# Antibody replacements against a Mycobacteroides abscessus oxidoreductase

The target is an SDR family NAD(P)-dependent oxidoreductase, possibly just one domain of it: MRVNPSEPRLVVVTGAGSGIGRATAMRFAKRGAHVVVTDLDLDTAIETVDLILAMGRNASAVQLDVTDPAHWADVARYVSIEYGVPDVLVNNAGIALGGPFLKLTPADWDRLL

The starting binder is an antibody Fv: VH: EVQLQESGPSLVKPSQTLSLTCSVTGDSVTSVYWSWIRKFPGNKLEYMGYIGKAGYAVYHPSLKSRISITRDTSKNQYYLQLNSVTTEDTATYYCARGSLEYWGQGTSVTVSS VL: DIVLTQSPATLSVTPGDSVSLSCRASQSIYKLLHWYQQKSHESPRLLIKYATELMSGIPSRFSGSGSGTDFTLSINSVETEDFGMYFCQQALVDLATFGGGTKLEIK

Co-folded model of the target and the binder:
Amino acid sequence: MRVNPSEPRLVVVTGAGSGIGRATAMRFAKRGAHVVVTDLDLDTAIETVDLILAMGRNASAVQLDVTDPAHWADVARYVSIEYGVPDVLVNNAGIALGGPFLKLTPADWDRLL
Amino acid sequence: EVQLQESGPSLVKPSQTLSLTCSVTGDSVTSVYWSWIRKFPGNKLEYMGYIGKAGYAVYHPSLKSRISITRDTSKNQYYLQLNSVTTEDTATYYCARGSLEYWGQGTSVTVSS
Amino acid sequence: DIVLTQSPATLSVTPGDSVSLSCRASQSIYKLLHWYQQKSHESPRLLIKYATELMSGIPSRFSGSGSGTDFTLSINSVETEDFGMYFCQQALVDLATFGGGTKLEIK
């Protein structure tokens, strides 16, 4: 059973390698969620994971270019296989001027959201 | 230029702990994340884990019950400890900088009675 | 885990031949695939990042292609210095995984 959004177990945060996205990822981790930290720069995502581990919490890093629907689809598939369906998706990176996030297959999209 | 050098014993007995040192020059062990990789006889590579900028380590799941990666920032070194070794841990061990662009020379470790 | 399968395991060629080495991922990894060369008694050397980006100082006879699950490293007119092991590595996530390698050897 999924928990309600106020008590998430699995959260994906985009643009989470720095700034507001990093702070958001750390806030969800503090609440006990496993946070999938995503960023265009994998190294900065790893930095955010390092900070979450320092809090005694759980996170993992995944590279993601939010402007590329194919990259989104591949990350969605990976997260589904390794962690399951996320309770919350925080799109903090800002939608770049590219294509819609709806390029995932209907099954992939339904499983993630 | 960044240089990495592994050091430690070339022979370890089964059930003992393997301890290796990576000495880093041309960069700080706190600037990025730093990795340990090993190459088995038969040329298979295994990524063992890394230590992040804040000093927290992430490990390959198959190893996490017996591996430890630590660092000493004053010596600009980071370390691998692998507990309870068996002959299956015989390998060449490499340290490497985060993105794996810079590797040490490797050190050959044999686990044998 | 993301499993990378390299084929062939061994490729025997004569200098001057052109070759292609295959890496297949167990799931789609976008273009997040790197290629390494390891010659005897040396450390691995990064050749190609992100499937297609040739590293500085690597000869132009090397090239990479592919995305998703199927990736290829091509060597145009193999030179004697090219013999050795070639590994692919997924870069989608922080814990890297490597393919089993392809040994390029003289015929």
């Amino acid at each position: 059973m999924r928990v309600n959004p106020s008590e998430p177990r699995l959260v994906v945060v985009t643009g989470a390698g720095s700034g507001i996205g990093r702070a958001t990822a750390m806030r969800f981790a503090k609440r006990g969620a496993h946070v999938v930290v995503t960023d265009l720069d994998l190294d900065t995502a790893i930095e955010t994971v390092d900070l979450i581990l320092a809090m005694g919490r759980n996170a993992s890093a995944v590279q993601l270019d939010v402007t590329d629907p194919a990259h989104w689809a591949d990350v969605a598939r990976y997260v589904s296989i390794e962690y399951g369906v996320p309770d919350v998706l925080v799109n903090n990176a800002g939608i770049a001027l590219g294509g819609p996030f709806l390029k995932l297959t209907p099954a992939d999209w339904d499983r993630l959201l | 230029e960044v240089q990495l050098q592994e050091s430690g014993p070339s022979l370890v007995k089964p059930s003992q702990t393997l301890s290796l040192t990576c000495s880093v020059t041309g960069d700080s062990v706190t600037s990025v994340y730093w990795s340990w990789i090993r190459k088995f006889p038969g040329n298979k590579l295994e990524y063992m884990g890394y230590i992040g900028k804040a000093g927290y380590a992430v490990y390959h799941p198959s190893l996490k019950s017996r591996i430890s990666i630590t660092r000493d920032t004053s010596k600009n070194q980071y370390y691998l400890q692998l507990n309870s070794v068996t002959t299956e841990d015989t390998a060449t061990y490499y340290c490497a900088r985060g993105s794996l662009e810079y590797w040490g020379q490797g050190t050959s470790v044999t686990v044998s009675s | 885990d993301i499993v990378l399968t390299q084929s062939p395991a061994t490729l025997s060629v004569t200098p001057g031949d052109s070759v292609s080495l295959s890496c297949r991922a167990s799931q789609s990894i976008y273009k997040l695939l790197h290629w390494y060369q390891q010659k005897s008694h040396e450390s691995p050397r990064l050749l190609i990042k992100y499937a297609t980006e040739l590293m500085s100082g690597i000869p132009s006879r090397f090239s990479g292609s592919g995305s998703g699950t199927d990736f290829t490293l091509s060597i145009n007119s193999v030179e004697t210095e090219d013999f050795g092991m070639y590994f692919c590595q997924q870069a989608l996530v922080d814990l890297a995984t490597f393919g089993g390698g392809t040994k390029l050897e003289i015929k």

The site spans two helices and a strand. The heavy chain faces the helix carrying target Asp43, Ile46, Glu47 and Asp50. The light chain covers the strand from target Ala61 to Gln63, the loop residue Asp68, and the helix carrying His71, Asp74 and Tyr78. Numbering is sequential along each chain and follows no antibody scheme. Every structure and outcome here is a model's prediction, and none is a laboratory measurement.

## Antibody loops along the two helices

Trial 1 is heavy Y33H + light Y50H. Heavy Tyr33, in CDR-H1, hydrogen-bonds to target Asp43 and rests on Ile46, while light Tyr50, in CDR-L2, only grazes target Gln63. Checked in silico, the pair looks like an upgrade and becomes the current lead. Heavy His33 keeps the Ile46 contact without the hydrogen bond, and light His50 stays marginal. The contacts do not explain the gain, and neither replacement can be credited alone.

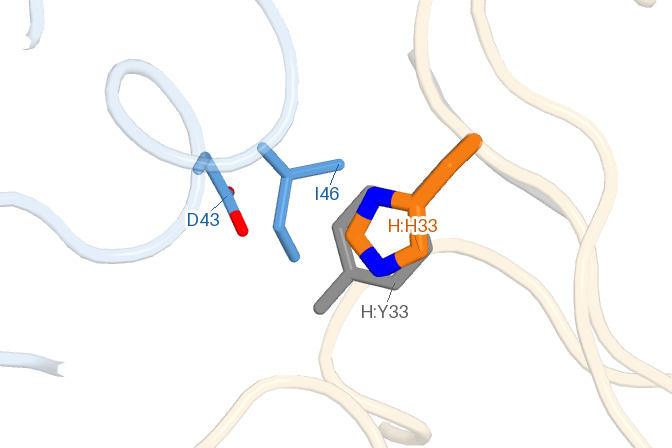
Heavy Y33H beside target Asp43 and Ile46, with the old side chain gray, the new one orange and target residues blue. Each close-up shows one of several predicted models, with close polar atoms joined by dashes; the text goes by what most predictions agree on, which may be fewer bonds.

Trial 2 is light I29L, in CDR-L1, where Ile29 scarcely reaches target Asp74. The variant is predicted to lose affinity and is dropped. Leucine is just as remote, although neighboring light Ser28 now leans on Asp74. With so little changing at the interface, isoleucine's branching may matter for the loop's own shape.

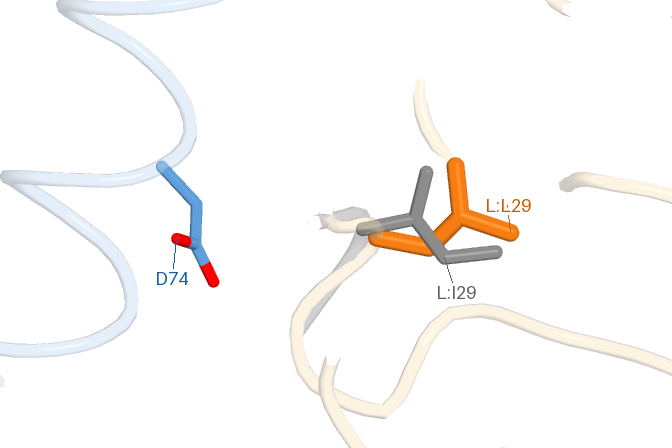
Light I29L near target Asp74.

Trial 3 is heavy H33Y + Y56L. Heavy His33 rests on target Ile46. Heavy Tyr56, in CDR-H2, lies against target Leu53 and Ala54 and bonds through its backbone to Asp50. Against the target, the pair makes for a worse predicted binder, so the current lead stands. The restored tyrosine bonds to Asp43 again and presses against it, while leucine preserves the contacts of Tyr56. Regaining that hydrogen bond is not enough, but the cause of the loss is unclear.

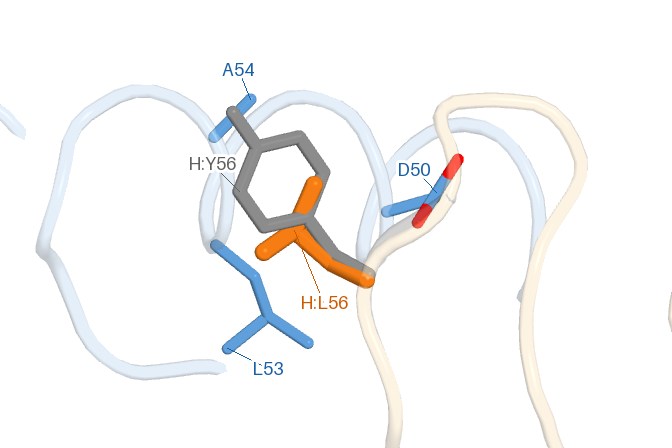
Heavy Y56L with target Asp50, Leu53 and Ala54.

## Light position 30 and the heavy loops

Trial 4 is light Y30Q. Tyr30, in CDR-L1, lies across target Asp68, Ala70 and His71, hydrogen-bonding to Asp68 and, through its backbone, to Asp74. The mutant is expected to bind about as well as the current lead, which stays. Glutamine keeps the His71 contact and hydrogen-bonds to Asp74 and the Ala70 backbone, while light Ser28 settles against Asp74. The new polar contacts plausibly offset the lost ring.

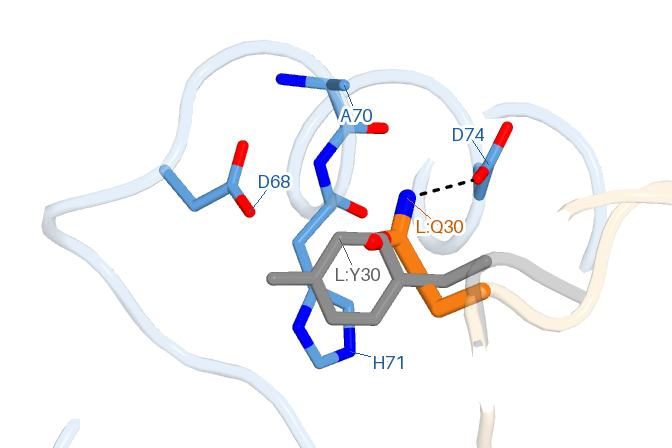
Light Y30Q among target Asp68, Ala70, His71 and Asp74.

Trial 5 is heavy H33L + G52R. His33 sits on target Ile46, and Gly52, in CDR-H2, makes only glancing contact with target Asp50. Checked in silico, the pair looks like a large downgrade and is discarded. The model cannot place the antibody with confidence, so there are no reliable contacts to read. Arginine may be too bulky for a glycine's place, but the leucine could also be responsible.

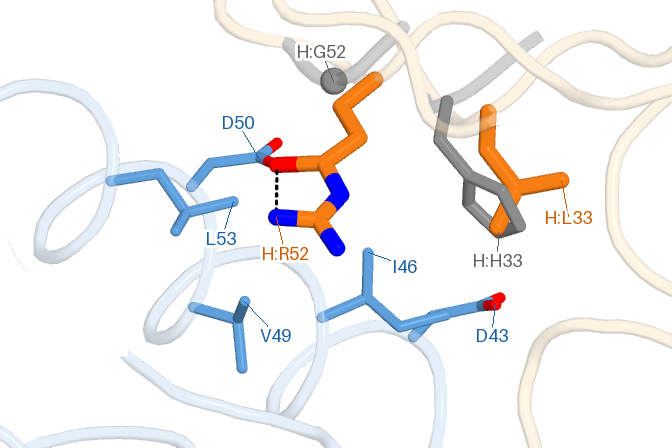
Heavy G52R + H33L with target Asp43, Ile46, Val49, Asp50 and Leu53.

Trial 6 is light Y30N, again replacing the ring that spans target Asp68, Ala70 and His71. The variant keeps roughly the same predicted affinity and is not adopted. Asparagine retains the hydrogen bond to Asp68, the backbone bond to Asp74 and the His71 contact. As with glutamine, a smaller polar side chain appears sufficient here.

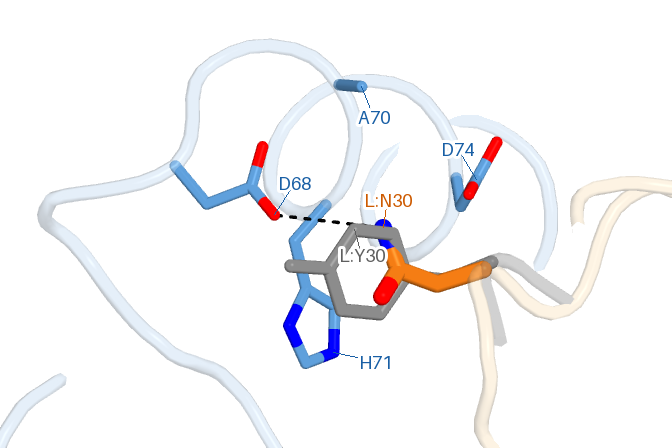
Light Y30N among target Asp68, Ala70, His71 and Asp74.

Trial 7 is heavy G52S + light Y30P. Heavy Gly52 skims target Asp50, and light Tyr30 bonds to target Asp68 and Asp74. The combination makes for a far worse predicted binder and is rejected. Heavy Ser52 contacts and hydrogen-bonds to Asp50. Light Pro30 lies against His71 and Asp74 without bonding to either aspartate, and light Ser28 also presses on Asp74. Backbone hydrogen bonds vanish between heavy Tyr56 and target Asp50, and between light Asp94 and target Ala61. Proline has no backbone NH to donate and serine may displace CDR-H2, so either could contribute.

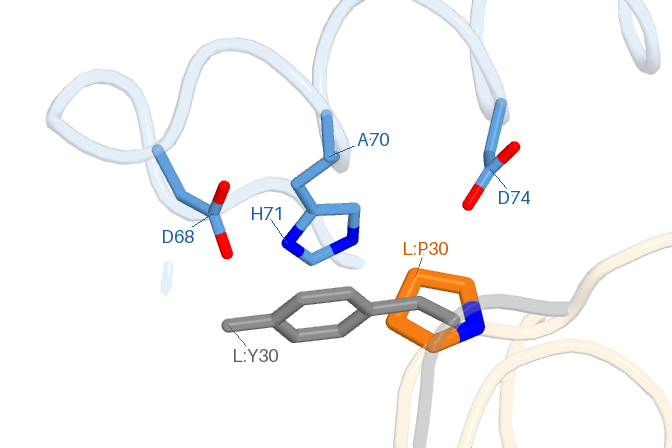
Light Y30P with target Asp68, Ala70, His71 and Asp74.

## The heavy chain on the Asp43–Asp50 helix

Trial 8 is heavy Y56S. Tyr56 covers target Leu53 and Ala54, with its backbone bonded to Asp50. The mutant is predicted to bind more avidly and becomes the current lead. Serine keeps that backbone bond and the Leu53 contact, tucks against Asp50, and adds hydrogen bonds to the Asp50 side chain and the backbone of Asp50 and Ala54. A short hydroxyl side chain seems to reach polar groups that neither tyrosine nor leucine engages.

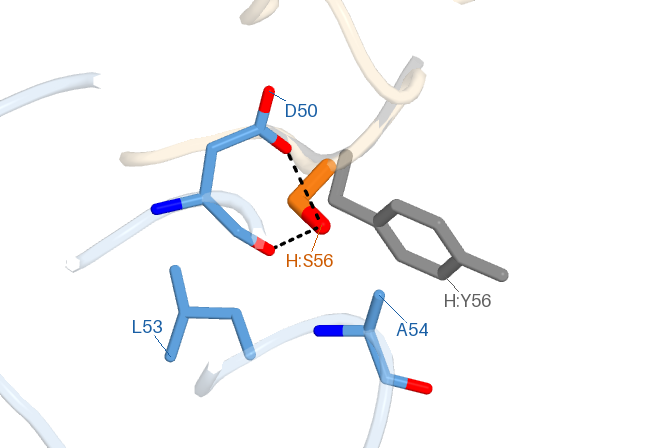
Heavy Y56S with target Asp50, Leu53 and Ala54.

Trial 9 is heavy G52H, a lone replacement of the glycine that brushes target Asp50. Checked in silico, it looks like a downgrade, and glycine stays. Histidine presses against target Ile46, Glu47 and Asp50, while heavy Lys53 stops lying against Glu47. The added bulk probably disturbs the loop's fit, which is consistent with the paired trials involving arginine and serine.

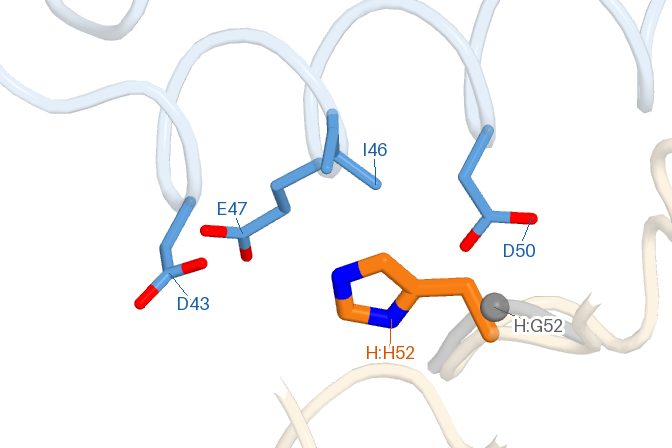
Heavy G52H with target Asp43, Ile46, Glu47 and Asp50.

Trial 10 is heavy K53N. Lys53, in CDR-H2, lies along target Glu47, forms a salt bridge with it, and bonds through its backbone to Asp50. The variant loses predicted affinity and is set aside. Only the backbone bond survives. Asparagine is short and neutral, so it likely lacks both the reach and the charge that suit this acidic helix.

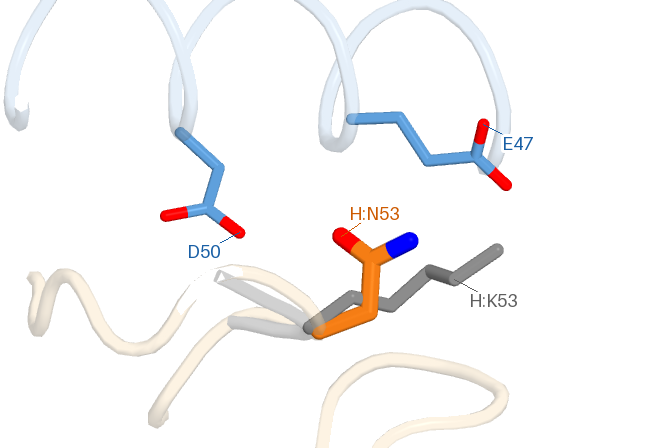
Heavy K53N with target Glu47 and Asp50.

Trial 11 is heavy S99R, in CDR-H3, where Ser99 hydrogen-bonds to target Asp43. The replacement leaves predicted binding essentially unchanged, and the current lead stands. Arginine rests on Asp43 and forms a salt bridge, but light Leu32 loses its contact with target His71. These changes may cancel, or the salt bridge may be worth little more than the hydrogen bond it replaces.

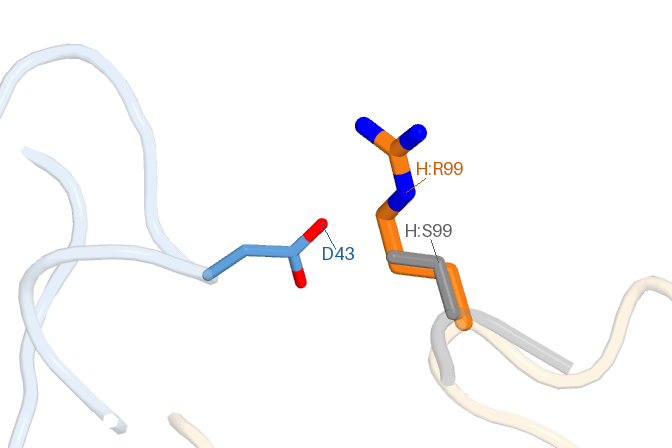
Heavy S99R beside target Asp43.

## CDR-L1, CDR-L3 and CDR-H2

Trial 12 is light S28G, in CDR-L1, where Ser28 hydrogen-bonds to target Asp74. The mutant is expected to bind more avidly and takes over as the current lead. Glycine hardly touches Asp74, but neighboring light Gln27 now lies against target Tyr78. Glycine's small size and backbone freedom may let the loop settle against the helix, outweighing the lost bond.

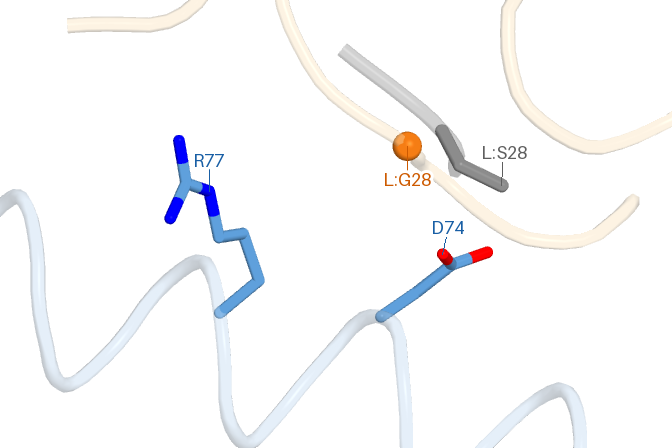
Light S28G near target Asp74 and Arg77.

Trial 13 is light L92P. Leu92, in CDR-L3, nestles against target Val62 and Tyr78 and pairs backbone to backbone with Gln63. Checked in silico, proline looks like a downgrade and is not kept. The backbone bond persists, but both side-chain contacts disappear. The loss of hydrophobic packing is the likely cause, with proline too compact to fill leucine's place.

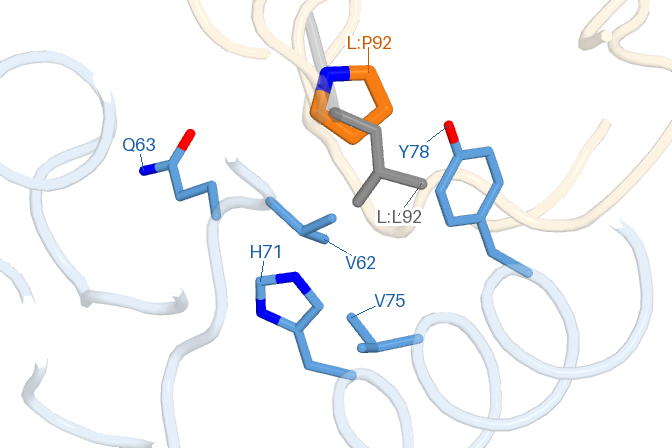
Light L92P with target Val62, Gln63, His71, Val75 and Tyr78.

Trial 14 is heavy G52E + K53R. Gly52 sits at the edge of target Asp50, while Lys53 lies along Glu47 in a salt bridge and bonds through its backbone to Asp50. The variant is predicted to lose a great deal of affinity and is discarded. Glutamate pushes against Ile46 and Asp50, bringing negative charges together. Arginine keeps the salt bridge but loses the Glu47 packing and the backbone bond. Crowding and repulsion at heavy position 52 are plausible causes, though arginine's share is unknown.

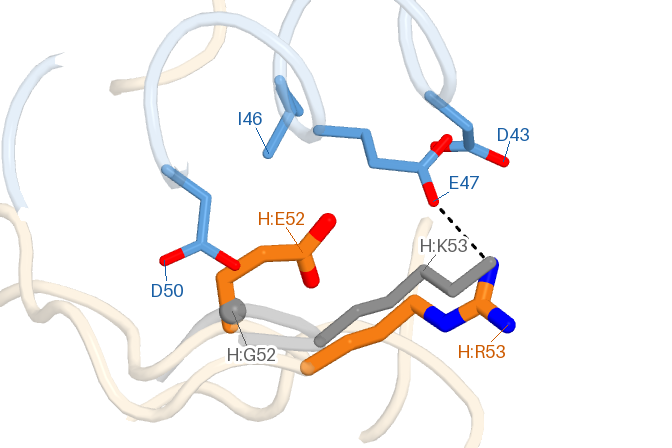
Heavy G52E + K53R with target Asp43, Ile46, Glu47 and Asp50.

Trial 15 is light Q27V + G28K. Gln27 rests on target Tyr78 and Ile81, and Gly28 just skirts Asp74. The pair makes for a worse predicted binder, so the current lead stays. Valine falls almost out of contact, while lysine meets Asp74 but brings its positive charge near target Arg77. Light Tyr30 gains packing on Asp74, light Asp1 loses both its backbone bond and its like-charge approach to target Glu82, and light Val93 leaves target Val62. Lost packing and charge repulsion could each contribute.

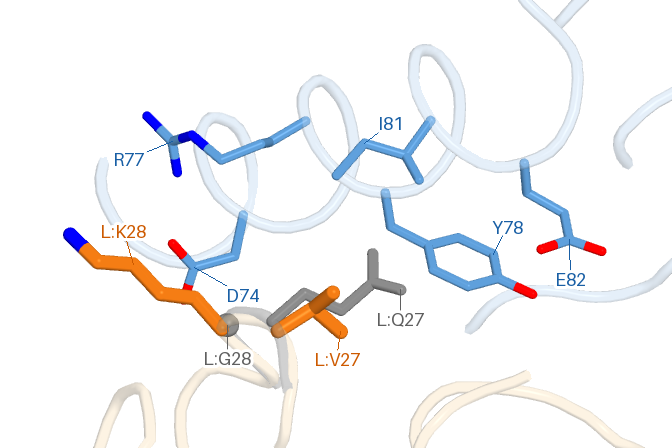
Light Q27V + G28K with target Asp74, Arg77, Tyr78, Ile81 and Glu82.

Trial 16 is light D94Y, in CDR-L3, where Asp94 lies against target Ile46 and Ala61. The mutant is predicted to bind less avidly than the current lead and is dropped. Tyrosine keeps the Ile46 contact and gains a backbone-to-backbone bond with Ala61, but no longer packs against that residue. The ring may fit poorly between helix and strand, though the contacts give no clear answer.

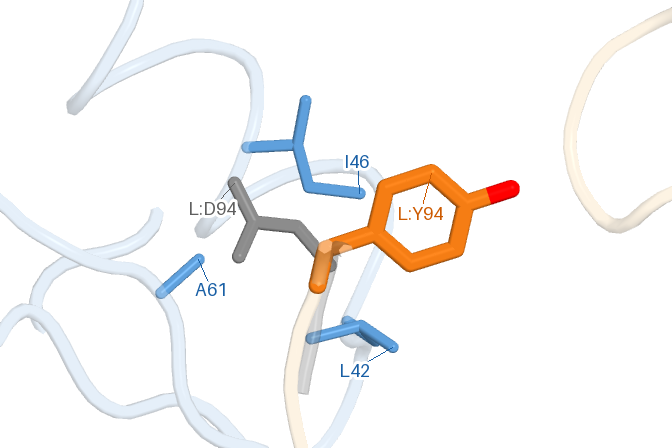
Light D94Y with target Leu42, Ile46 and Ala61.

## The resulting interface

The best design overall comes from trial 12 and carries heavy Y33H + Y56S and light S28G + Y50H. It is predicted to bind far better than the starting antibody, with a confidently modelled interface.

Its sequence is: VH: EVQLQESGPSLVKPSQTLSLTCSVTGDSVTSVHWSWIRKFPGNKLEYMGYIGKAGSAVYHPSLKSRISITRDTSKNQYYLQLNSVTTEDTATYYCARGSLEYWGQGTSVTVSS VL: DIVLTQSPATLSVTPGDSVSLSCRASQGIYKLLHWYQQKSHESPRLLIKHATELMSGIPSRFSGSGSGTDFTLSINSVETEDFGMYFCQQALVDLATFGGGTKLEIK

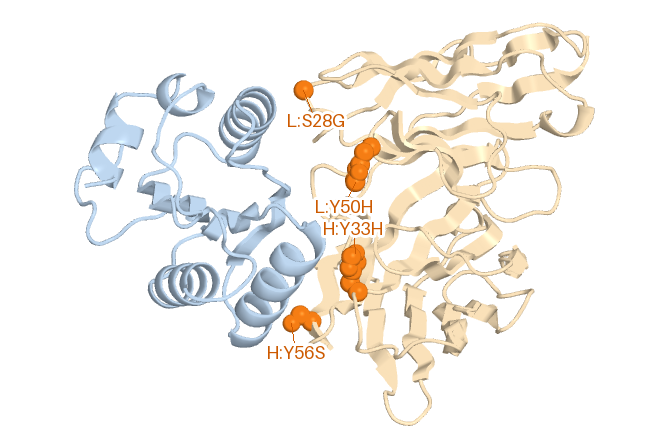
The whole final complex, with the target pale blue, the binder pale orange and side chains that differ from the start as orange spheres.

On the target's acidic helix, the predictions favor a closely fitted CDR-H2: glycine at heavy 52, a long positive side chain at heavy 53 for target Glu47, and a small hydroxyl at heavy 56 for target Asp50, which also accepts backbone hydrogen bonds from the loop. Heavy His33 and Tyr50 cover target Ile46, although His33 is favored only as part of a pair with light His50.

Along the strand and the other helix, the predictions favor hydrophobic packing on target Val62 and Tyr78, supplied by light Leu92 and Val93. They also favor glycine at light 28, with light Gln27 reaching target Tyr78 and Ile81. Light 30 accepts tyrosine, glutamine or asparagine, all able to hydrogen-bond near target Asp68 and Asp74, and heavy 99 accepts serine or arginine opposite target Asp43.

The predictions disfavor bulk at heavy 52, a short neutral residue at heavy 53, leucine at light 29, proline at light 92 and tyrosine at light 94. Proline at light 30 and like charges near target Asp50 or Arg77 are also suspect, though they appear only in paired replacements. Overall, the predictions reward a good loop fit more consistently than an added hydrogen bond or salt bridge.